# Side-chain replacements in a nanobody against a HAD family phosphatase

The target is a HAD family phosphatase from Erysipelotrichales.

Target sequence: MIKAIIFDMDGVIIDSEPYYQKVLLHILRHFGIQATSNDLLALAGGSSTHFNEIINPLIQGIISRKDFDLYHSQYYSKHNIPYMEIIFPYVKDLLQWLKDHGYRIAIASSSKQDEILNVLNVCQIREYFEIIMSGDMFKESKPHPEIYVTCVEKLKLKPHECMAIEDSEYGITAAKKAGLTCIAKIDKRFGYNQEMADYHINNLIEIIKILEEMK

Starting nanobody, numbered sequentially rather than by an antibody scheme: QVQLVESGGGLVQAGGSLRLSCAASGRTSDITSSGWFRQAPGKERDIVAAISSDGSSIYYADSVKGRFTISRDNAKNTVYLQMNSLKPEDTAVYYCNAIEKGSNFYRPYISWGQGTQVTVSS

Predicted complex (target, then binder):
């Protein structure tokens, strides 16, 4: 019987990837570089190598990579991320339904704790989350299972009593290695490999049906 | 955790100079850049200058070019803002920040100081 739901943040609670790419596109255009959203699609879930392969050719001859990185990183110091505009549909409704039906709620995100709290507070959903696991608590990141193992331990539950909601291959792998049931949130824009997940949903509200069928 | 403490603010006559310092402590090893921002009464916080951790890349807002100089001393984990030819319009609370690599190469971790008041009288 599932007793707790553990949410990833990016790609599950907030639709952050399109926003990050929009900022990057804006900055490229600021420097007079013609780029499209299609040029940036491969960045989703990608490595530093993917970033270099995409960005370096675009900026060559226009701005040094170091000057570009300084501008890009400091852009977020001036511009708040509009979390209320990028929250996925039905997040708060789902969280309220889970609370009303006796489920415990946690978040496990690769982000730093301060950023997670900022998202939860700005989106007015902080009150639902009993436990916050942040990336800066651990040396190893997803796909290493430690973030989920520790979350389950803090909940004082068994792994099979916990369900994770993820989108990326790395996140799904981490949850499955920790022994959790895992739901993948499908996003056809990015093409993540989600084969390891136990269930696949398009919309967060579908989690309710899955939980009711498990009873 | 990175903790930042600004110092060096105060009252100065127009045309004068001040040097601000921003000392970083805690887990400073992943800092990739630092910056100075300012917030005048009734205005949004806006960038003044920024510098990469190796000092090789520097940015200045147009309003301060030629008057302000950002620099760093990595041995002391300290970033400086030398402010020359000060004008009344430079009056603001000055904040420093530090940018760290996050787990996401798009979204850095940002730490802020508490700010130091600079007042330029005519």
């Amino acid at each position: 019987m599932i007793k707790a739901i553990i949410f990833d943040m990016d790609g599950v609670i907030i639709d952050s990837e399109p926003y990050y790419q929009k900022v990057l596109l804006h900055i490229l255009r600021h420097f007079g570089i013609q780029a499209t959203s299609n040029d940036l699609l491969a960045l989703a879930g990608g490595s530093s190598t993917h970033f270099n392969e995409i960005i370096n050719p675009l900026i060559q001859g226009i701005i040094s990579r170091k000057d570009f990185d300084l501008y890009h990183s400091q852009y977020y110091s001036k511009h708040n991320i509009p979390y209320m505009e990028i929250i996925f549909p039905y997040v708060k409704d789902l969280l309220q339904w889970l609370k009303d039906h006796g489920y415990r709620i946690a978040i496990a995100s690769s982000s730093k704790q301060d950023e997670i709290l900022n998202v939860l507070n700005v989106c007015q959903i902080r009150e639902y989350f009993e436990i916050i696991m942040s990336g800066d608590m651990f040396k190893e990141s997803k796909p290493h299972p430690e973030i989920y193992v520790t979350c389950v331990e803090k909940l004082k539950l068994k792994p099979h009593e916990c369900m994770a909601i993820e989108d990326s291959e790395y996140g799904i792998t981490a949850a499955k290695k920790a022994g959790l049931t895992c739901i993948a949130k499908i996003d056809k824009r990015f093409g993540y490999n989600q084969e390891m997940a136990d269930y696949h949903i398009n919309n967060l509200i579908e989690i309710i049906k899955i939980l009711e069928e498990m009873k | 955790q990175v903790q930042l403490v600004e110092s060096g603010g105060g009252l100065v006559q127009a045309g004068g100079s001040l040097r601000l310092s921003c000392a970083a402590s805690g887990r400073t090893s992943d800092i990739t850049s630092s910056g100075w921002f300012r917030q005048a009464p009734g205005k949004e916080r806006d960038i003044v200058a920024a510098i990469s951790s190796d000092g090789s890349s520097i940015y200045y807002a147009d309003s301060v070019k030629g008057r302000f100089t950002i620099s760093r001393d990595n041995a002391k984990n300290t970033v400086y803002l030398q402010m020359n030819s000060l004008k009344p319009e430079d009056t603001a609370v000055y904040y420093c920040n530090a940018i760290e690599k996050g787990s996401n190469f798009y979204r850095p971790y940002i730490s802020w100081g508490q700010g130091t008041q600079v007042t330029v009288s005519s």

All structures and effects on binding described here come from computer prediction, not from measurement.

1. The first design makes the replacement S103F in CDR3 and ranks level with the starting nanobody, which remains the running best. Ser103 packs against the target's Ser110 and hydrogen-bonds to its backbone. Phenylalanine keeps the packing but has no hydroxyl to offer, so that bond appears dispensable, or the larger surface makes up for it.

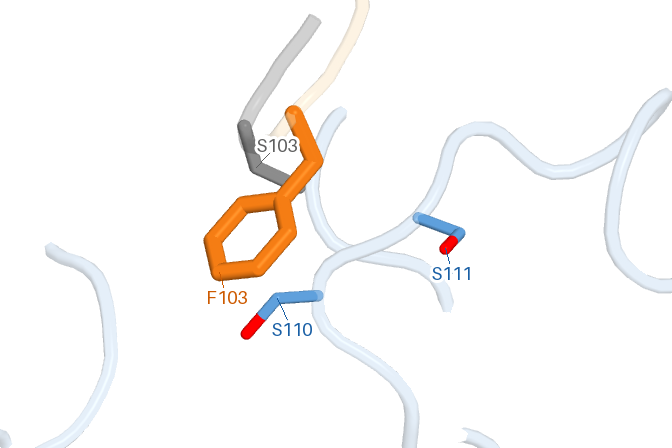
S103F near target Ser110 and Ser111, with the old side chain gray, the new one orange and target residues blue. Dashes in these pictures mark polar contacts in a single prediction; the text goes by what most predictions agree on, which may be fewer bonds.

2. With I58Y in CDR2, predicted affinity is essentially unchanged, and the replacement is dropped. Both side chains only graze the target's Leu70. The binder's neighboring Tyr59 gains packing on target Leu70 and Tyr71, but CDR3 loses its salt bridge to target Lys112 and its contacts with Ser110. These changes may cancel.

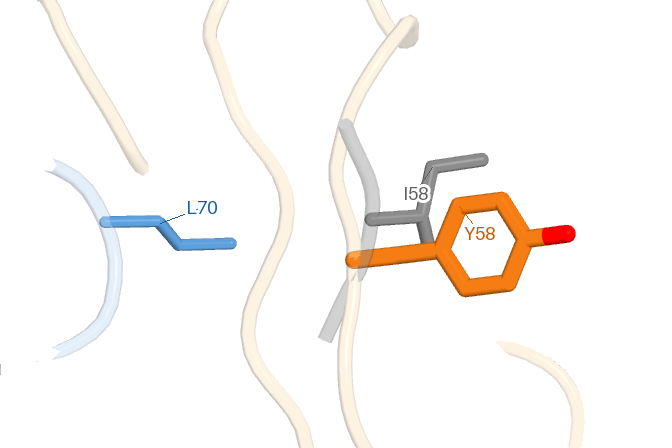
I58Y beside target Leu70.

3. F105Q, in CDR3, also leaves the ranking about where it was and is not kept. Phe105 lies against the target's Leu43, Ser47 and Phe51, whereas glutamine retains only Phe51. Binder Tyr106 now packs on Phe51 too, and binder Ser103 shifts from target Ser110 to Ser111 and Glu115. The loop seems able to absorb the loss of the ring.

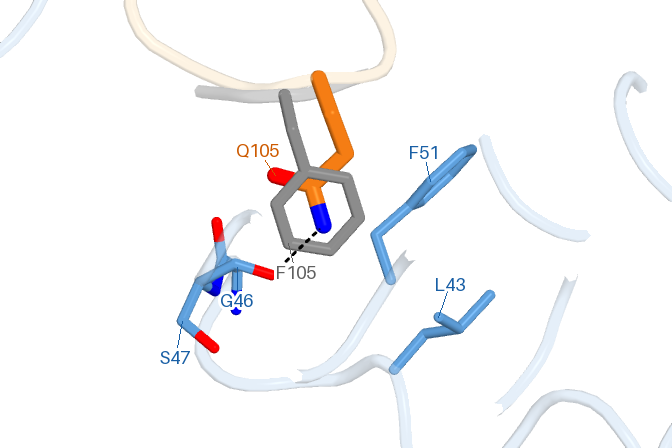
F105Q with target Leu43, Gly46, Ser47 and Phe51.

4. The design carrying S57Y in CDR2 ranks far worse. Ser57 packs against the target's Lys66 and hydrogen-bonds to Asp67. Tyrosine rests on Asp67 and Leu70 without that bond, and more distant contacts go too, including the bond from binder Ser33 to target Gln74. A bulky ring probably unsettles the fit against this helix, where a small hydroxyl sits comfortably.

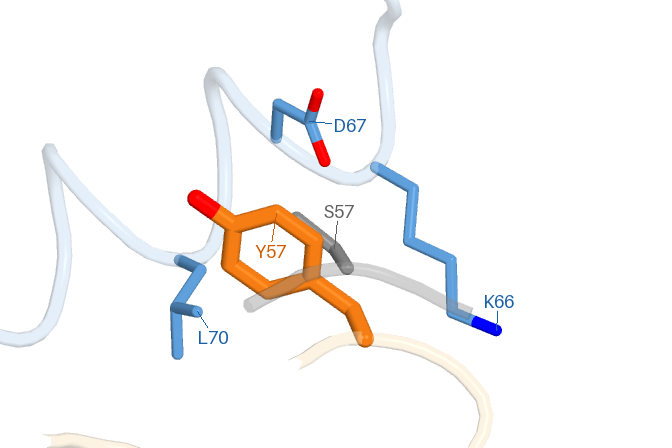
S57Y with target Lys66, Asp67 and Leu70.

5. Combining S56Q and Y59K in CDR2 with F105M and P108E in CDR3 lowers predicted affinity. Gln56 gains a hydrogen bond to the target's Lys66, while position 59 stays peripheral. Met105 keeps target Phe51 but trades Leu43 and Ser47 for Ser48. Pro108 packs on target Ser73 and Tyr76, whereas glutamate only brushes Ser73. Losing the rigid proline could matter, but no replacement is tested separately.

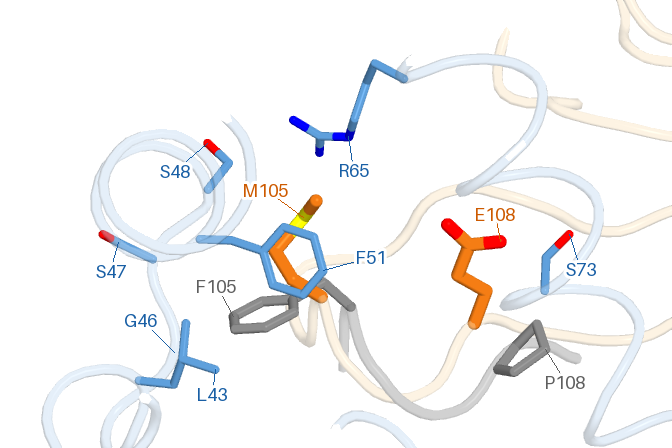
F105M and P108E with target residues including Leu43, Phe51 and Ser73.

6. A50W and S52G in CDR2, together with F105K and Y109I in CDR3, give a much lower predicted affinity. Trp50 meets the same target residues as alanine, Leu70 and Gln74, despite its bulk, and position 52 remains marginal. Lys105 keeps target Phe51 and reaches Ser48 but leaves Leu43 and Ser47. Ile109 still packs on target Lys112 but lacks tyrosine's hydrogen bonds to the backbone of Ser110 and Lys112. Crowding and lost bonds are both plausible causes.

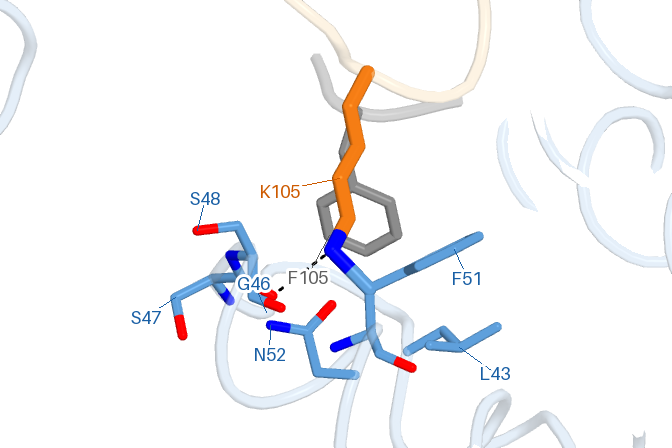
F105K with target residues including Leu43, Ser48 and Phe51.

7. This design joins I51K, S56T and S57F in CDR2 to F105H in CDR3, and it ranks far worse. No reliable binding arrangement emerges, so the new contacts cannot be read. Ile51 and Ser56 have little contact to lose, but Ser57 bonds to target Asp67 and Phe105 covers target Leu43 and Phe51. The ring at position 57 recalls design 4, although the other replacements may contribute.

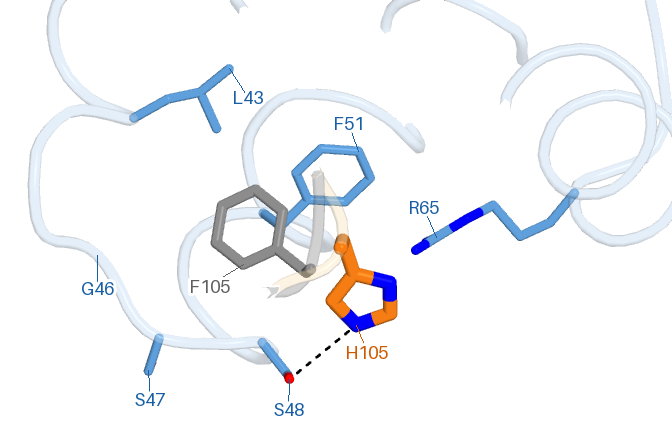
F105H with target residues including Leu43, Ser47 and Phe51.

8. Under S52A in CDR2 and N97A, I99L and N104E in CDR3, predicted affinity falls sharply, and the nanobody cannot be placed with confidence. In the running best, Asn97 hydrogen-bonds to the target's Gln74 and Ser77, and Ile99 packs on Gln74, while Ser52 and Asn104 lie at the fringe. Alanine cannot make the bonds of Asn97, which is one possible reason for the decline.

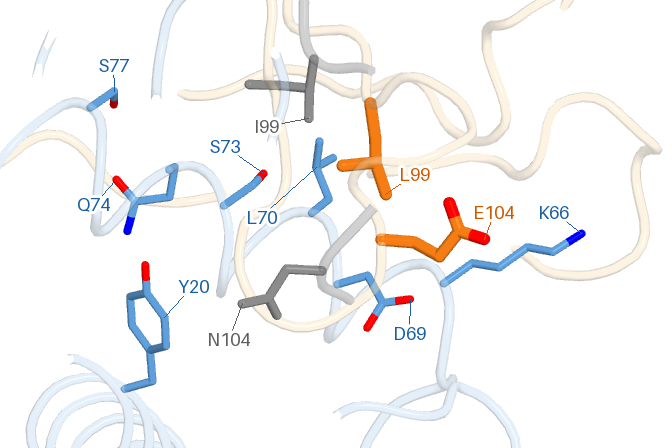
I99L and N104E with target residues including Tyr20, Gln74 and Ser77.

9. S34R in CDR1, A50E and D54E in CDR2, and Y106R in CDR3 together rank far below the running best, with no dependable model of the complex. Ser34 only skims target Gln74, but Ala50 packs on Leu70 and Gln74, and Asp54 forms a salt bridge with Lys66. Tyr106 bonds to target Glu17 and Gln21 and packs on Tyr20 and Leu43. Charges at positions 50 and 106 may be costly beside these nonpolar surfaces.

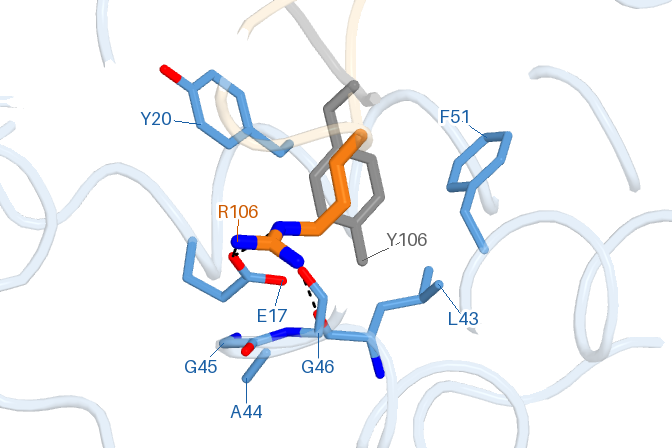
Y106R with target residues including Glu17, Tyr20, Leu43 and Phe51.

10. The single replacement S33N in CDR1 ranks better and becomes the running best. Serine hydrogen-bonds to the target's Gln74. Asparagine keeps that bond, adds one to Ser73 and packs on Leu70. Its longer side chain ends in an amide that both donates and accepts hydrogen bonds, which likely suits this partly polar helix face. Elsewhere, binder Ser111 gains a bond to target Lys112, while binder Ser103 and Ile110 lose some packing.

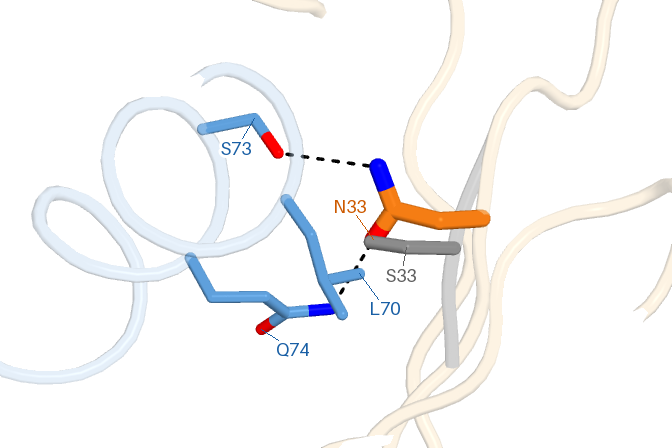
S33N with target Leu70, Ser73 and Gln74.

11. When N33H, D54Q, I99N and Y106L are made across the CDRs of this new running best, predicted affinity is far lower and the binding arrangement is uncertain. The design gives up the binder's amide at target Ser73 and Gln74, its charge opposite Lys66, its nonpolar packing on Gln74 and its hydroxyl near Glu17 and Gln21. Their separate costs cannot be told apart.

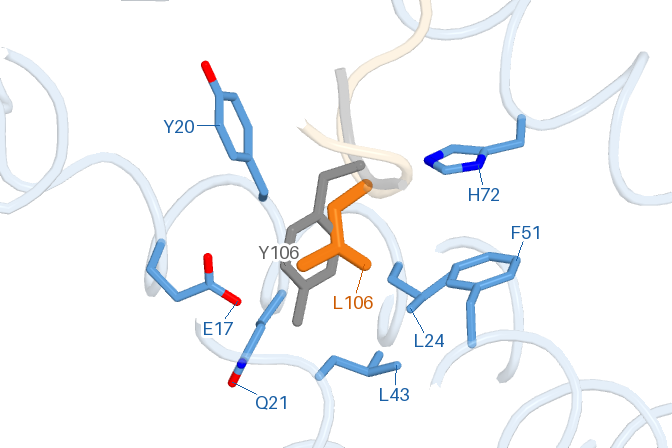
Y106L with target residues including Glu17, Tyr20, Gln21 and Leu43.

12. A design with S57R and Y59F in CDR2 and S103L and Y106S in CDR3 ranks much worse. Arg57 forms a salt bridge with the target's Asp67, Phe59 stays peripheral, and Leu103 packs on target Ser110 instead of bonding to it. Ser106 keeps only target Tyr20, losing Glu17, Gln21 and Leu43. The small serine may leave that surface poorly filled, and the new salt bridge does not rescue the combination.

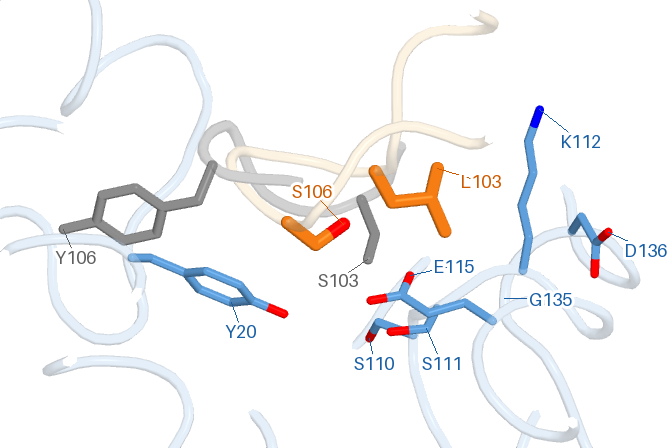
Y106S and S103L with target residues including Tyr20 and Ser110.

13. Predicted affinity is lower with F105P alone. Phe105 here contacts the target's Leu43, Gly46, Ser47 and Phe51, but proline reaches only Ser48. Binder Tyr106 also loses its bond to target Gln21, and Tyr109 its bond to target Ser110. Since glutamine is tolerated in design 3, the missing aromatic ring is probably not the whole explanation. Proline also abandons Phe51 and restricts the loop's backbone.

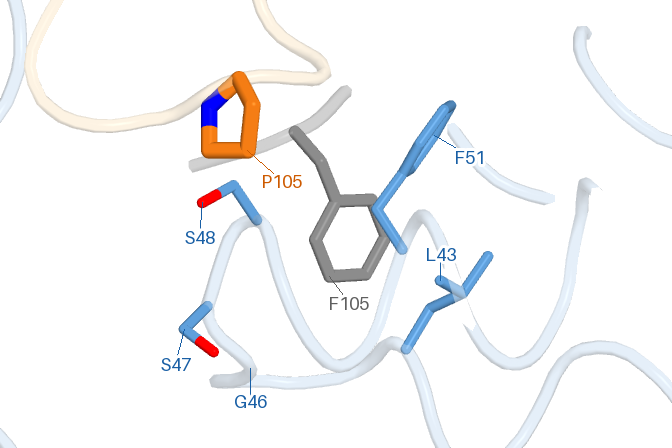
F105P with target Leu43, Gly46, Ser47, Ser48 and Phe51.

14. S56D in CDR2 accompanies S103T, F105V and I110L in CDR3, and the result ranks worse. Asp56 turns a hydrogen bond with the target's Lys66 into a salt bridge, and Thr103 still bonds to target Ser110. Val105 keeps target Gly46 and Phe51 but exchanges Leu43 and Ser47 for Ser48. Leu110 moves from target Tyr76 to Ser77, and the bonds from binder positions 110 and 111 to target Lys112 disappear. The CDR3 losses may outweigh the added charge pair.

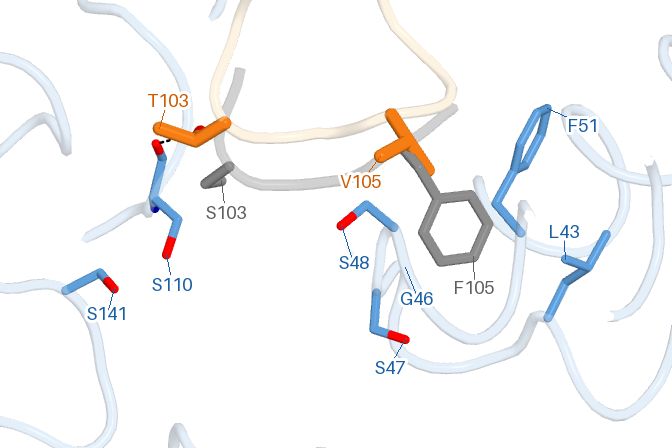
F105V and S103T with target residues including Leu43, Phe51 and Ser110.

15. With G35T in CDR1, Y59I in CDR2, and Y106S and R107Y in CDR3, predicted affinity drops steeply. Thr35 makes no stable contact, while Ile59 gains packing on the target's Leu70 and Tyr71. Ser106 again touches only target Tyr20. Tyr107 packs on target Tyr20 and Tyr76 but loses arginine's contact with Ile81 and its salt bridge to Glu115. Binder Asn33, Asn97 and Ile99 all lose contacts with target Gln74, suggesting a widespread disturbance.

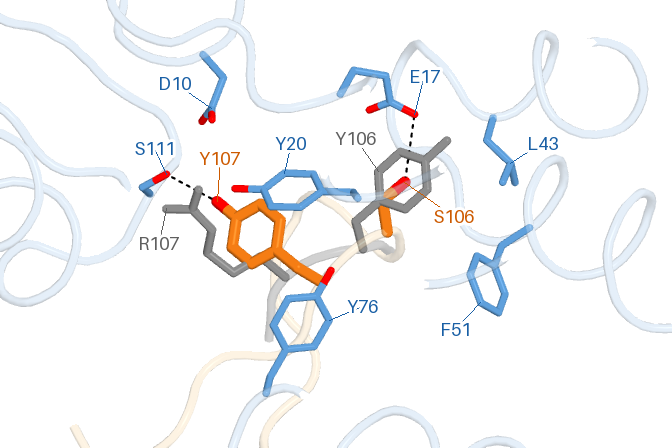
Y106S and R107Y with target residues including Glu17, Tyr20, Leu43 and Tyr76.

16. S29F in CDR1 with S103A, N104H and Y106L in CDR3 raises predicted affinity, and all are carried into the new running best. Position 29 has no stable target contact before or after, and Ala103 packs on the target's Ser110 in place of a hydrogen bond. Asn104 hardly reaches target Tyr20, but histidine packs on it and bonds to Glu17. Leu106 loses tyrosine's bonds to target Glu17 and Gln21 while packing on Tyr20, Leu43 and Phe51. Binder Tyr109 shifts to bond with target Asp114. Histidine may take over the polar role while leucine fills the hydrophobic patch. Y106L also appears in the much lower-ranked design 11, so the gain can be credited only to the combination.

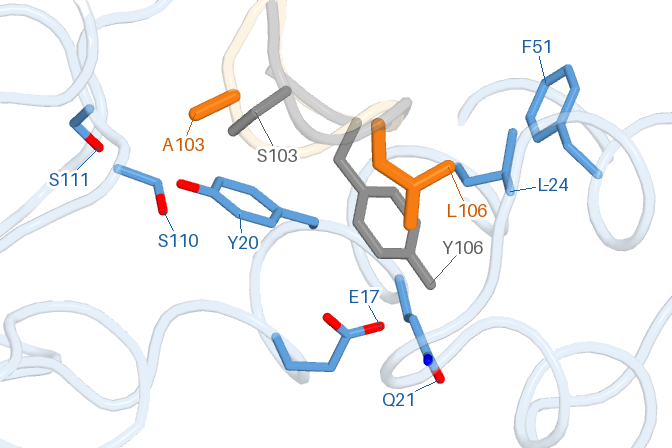
Y106L and S103A with target residues including Glu17, Tyr20, Phe51 and Ser110.

17. E100D in CDR3 ranks far worse than the running best. Aspartate preserves glutamate's salt bridge to the target's Lys112 and also packs against it, so the local contacts do not explain the result. However, binder Phe105 and Leu106 both lose target Leu43, and Asn33 loses its bond to target Gln74. Reaching the lysine with a shorter side chain may pull the loop out of position.

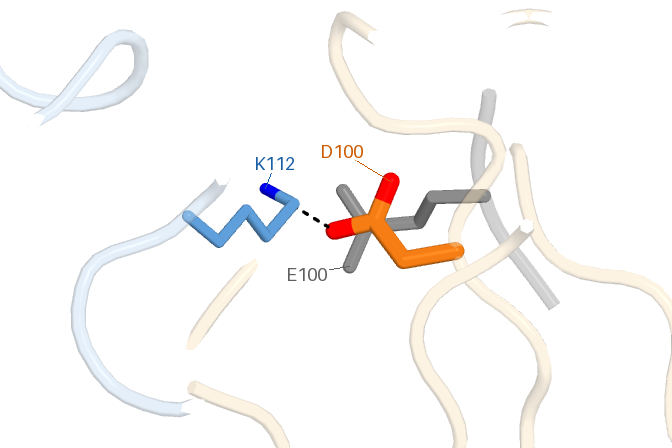
E100D beside target Lys112.

18. For S34G in CDR1, A50K and S57Y in CDR2, and Y109F in CDR3, predicted affinity is much lower, and no trustworthy complex is obtained. Ser34 is marginal, but lysine puts a long, charged chain where Ala50 meets target Leu70 and Gln74. Phe109 lacks the hydroxyl available to bond with target Asp114. S57Y, which removes the serine bonded to target Asp67, is damaging alone in design 4 and may be so here.

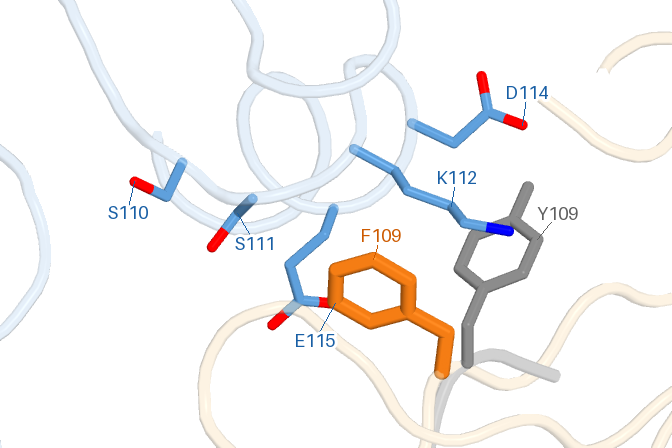
Y109F with target Ser110, Ser111, Lys112, Asp114 and Glu115.

The best design overall is design 16, which carries S29F, S33N, S103A, N104H and Y106L. It ranks better than the starting nanobody, and its interface is predicted with confidence.

Final sequence: QVQLVESGGGLVQAGGSLRLSCAASGRTFDITNSGWFRQAPGKERDIVAAISSDGSSIYYADSVKGRFTISRDNAKNTVYLQMNSLKPEDTAVYYCNAIEKGAHFLRPYISWGQGTQVTVSS

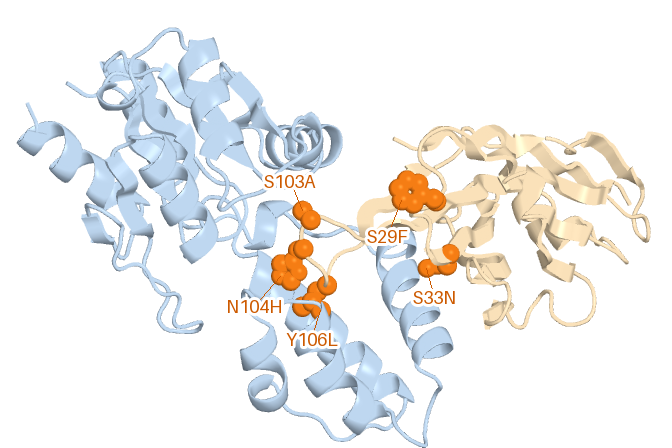
The final complex, with the target pale blue, the binder pale orange and side chains that differ from the start as orange spheres.

Along the target helix running from Lys66 to Lys78, the predictions favor compact side chains and well-placed polar groups. Binder Asn33 bonds to Ser73 and Gln74 and is the only gain traced to a single replacement. Binder Ser57 bonds to Asp67, Asn97 bonds to Gln74 and Ser77, and Asp54 and Asp46 pair with Lys66 and Lys78. Binder Ala50, Ile99, Pro108 and Ile110 supply nonpolar packing, supported by framework Phe37 and Trp112.

At the target's Tyr20, Leu43 and Phe51, the favored CDR3 offers hydrophobic Phe105 and Leu106, with His104 bonding to nearby Glu17. Binder Glu100 reaches target Lys112, Arg107 pairs with Glu115, and Tyr109 bonds to Asp114. Binder positions 58 and 103 tolerate an aromatic ring, and position 105 tolerates glutamine.

The clearest things to avoid, according to the predictions, are tyrosine at binder position 57, proline at 105 and the shorter aspartate at 100. Large or charged residues at 50 and serine at 106 also accompany poor rankings, though only in combination with other replacements.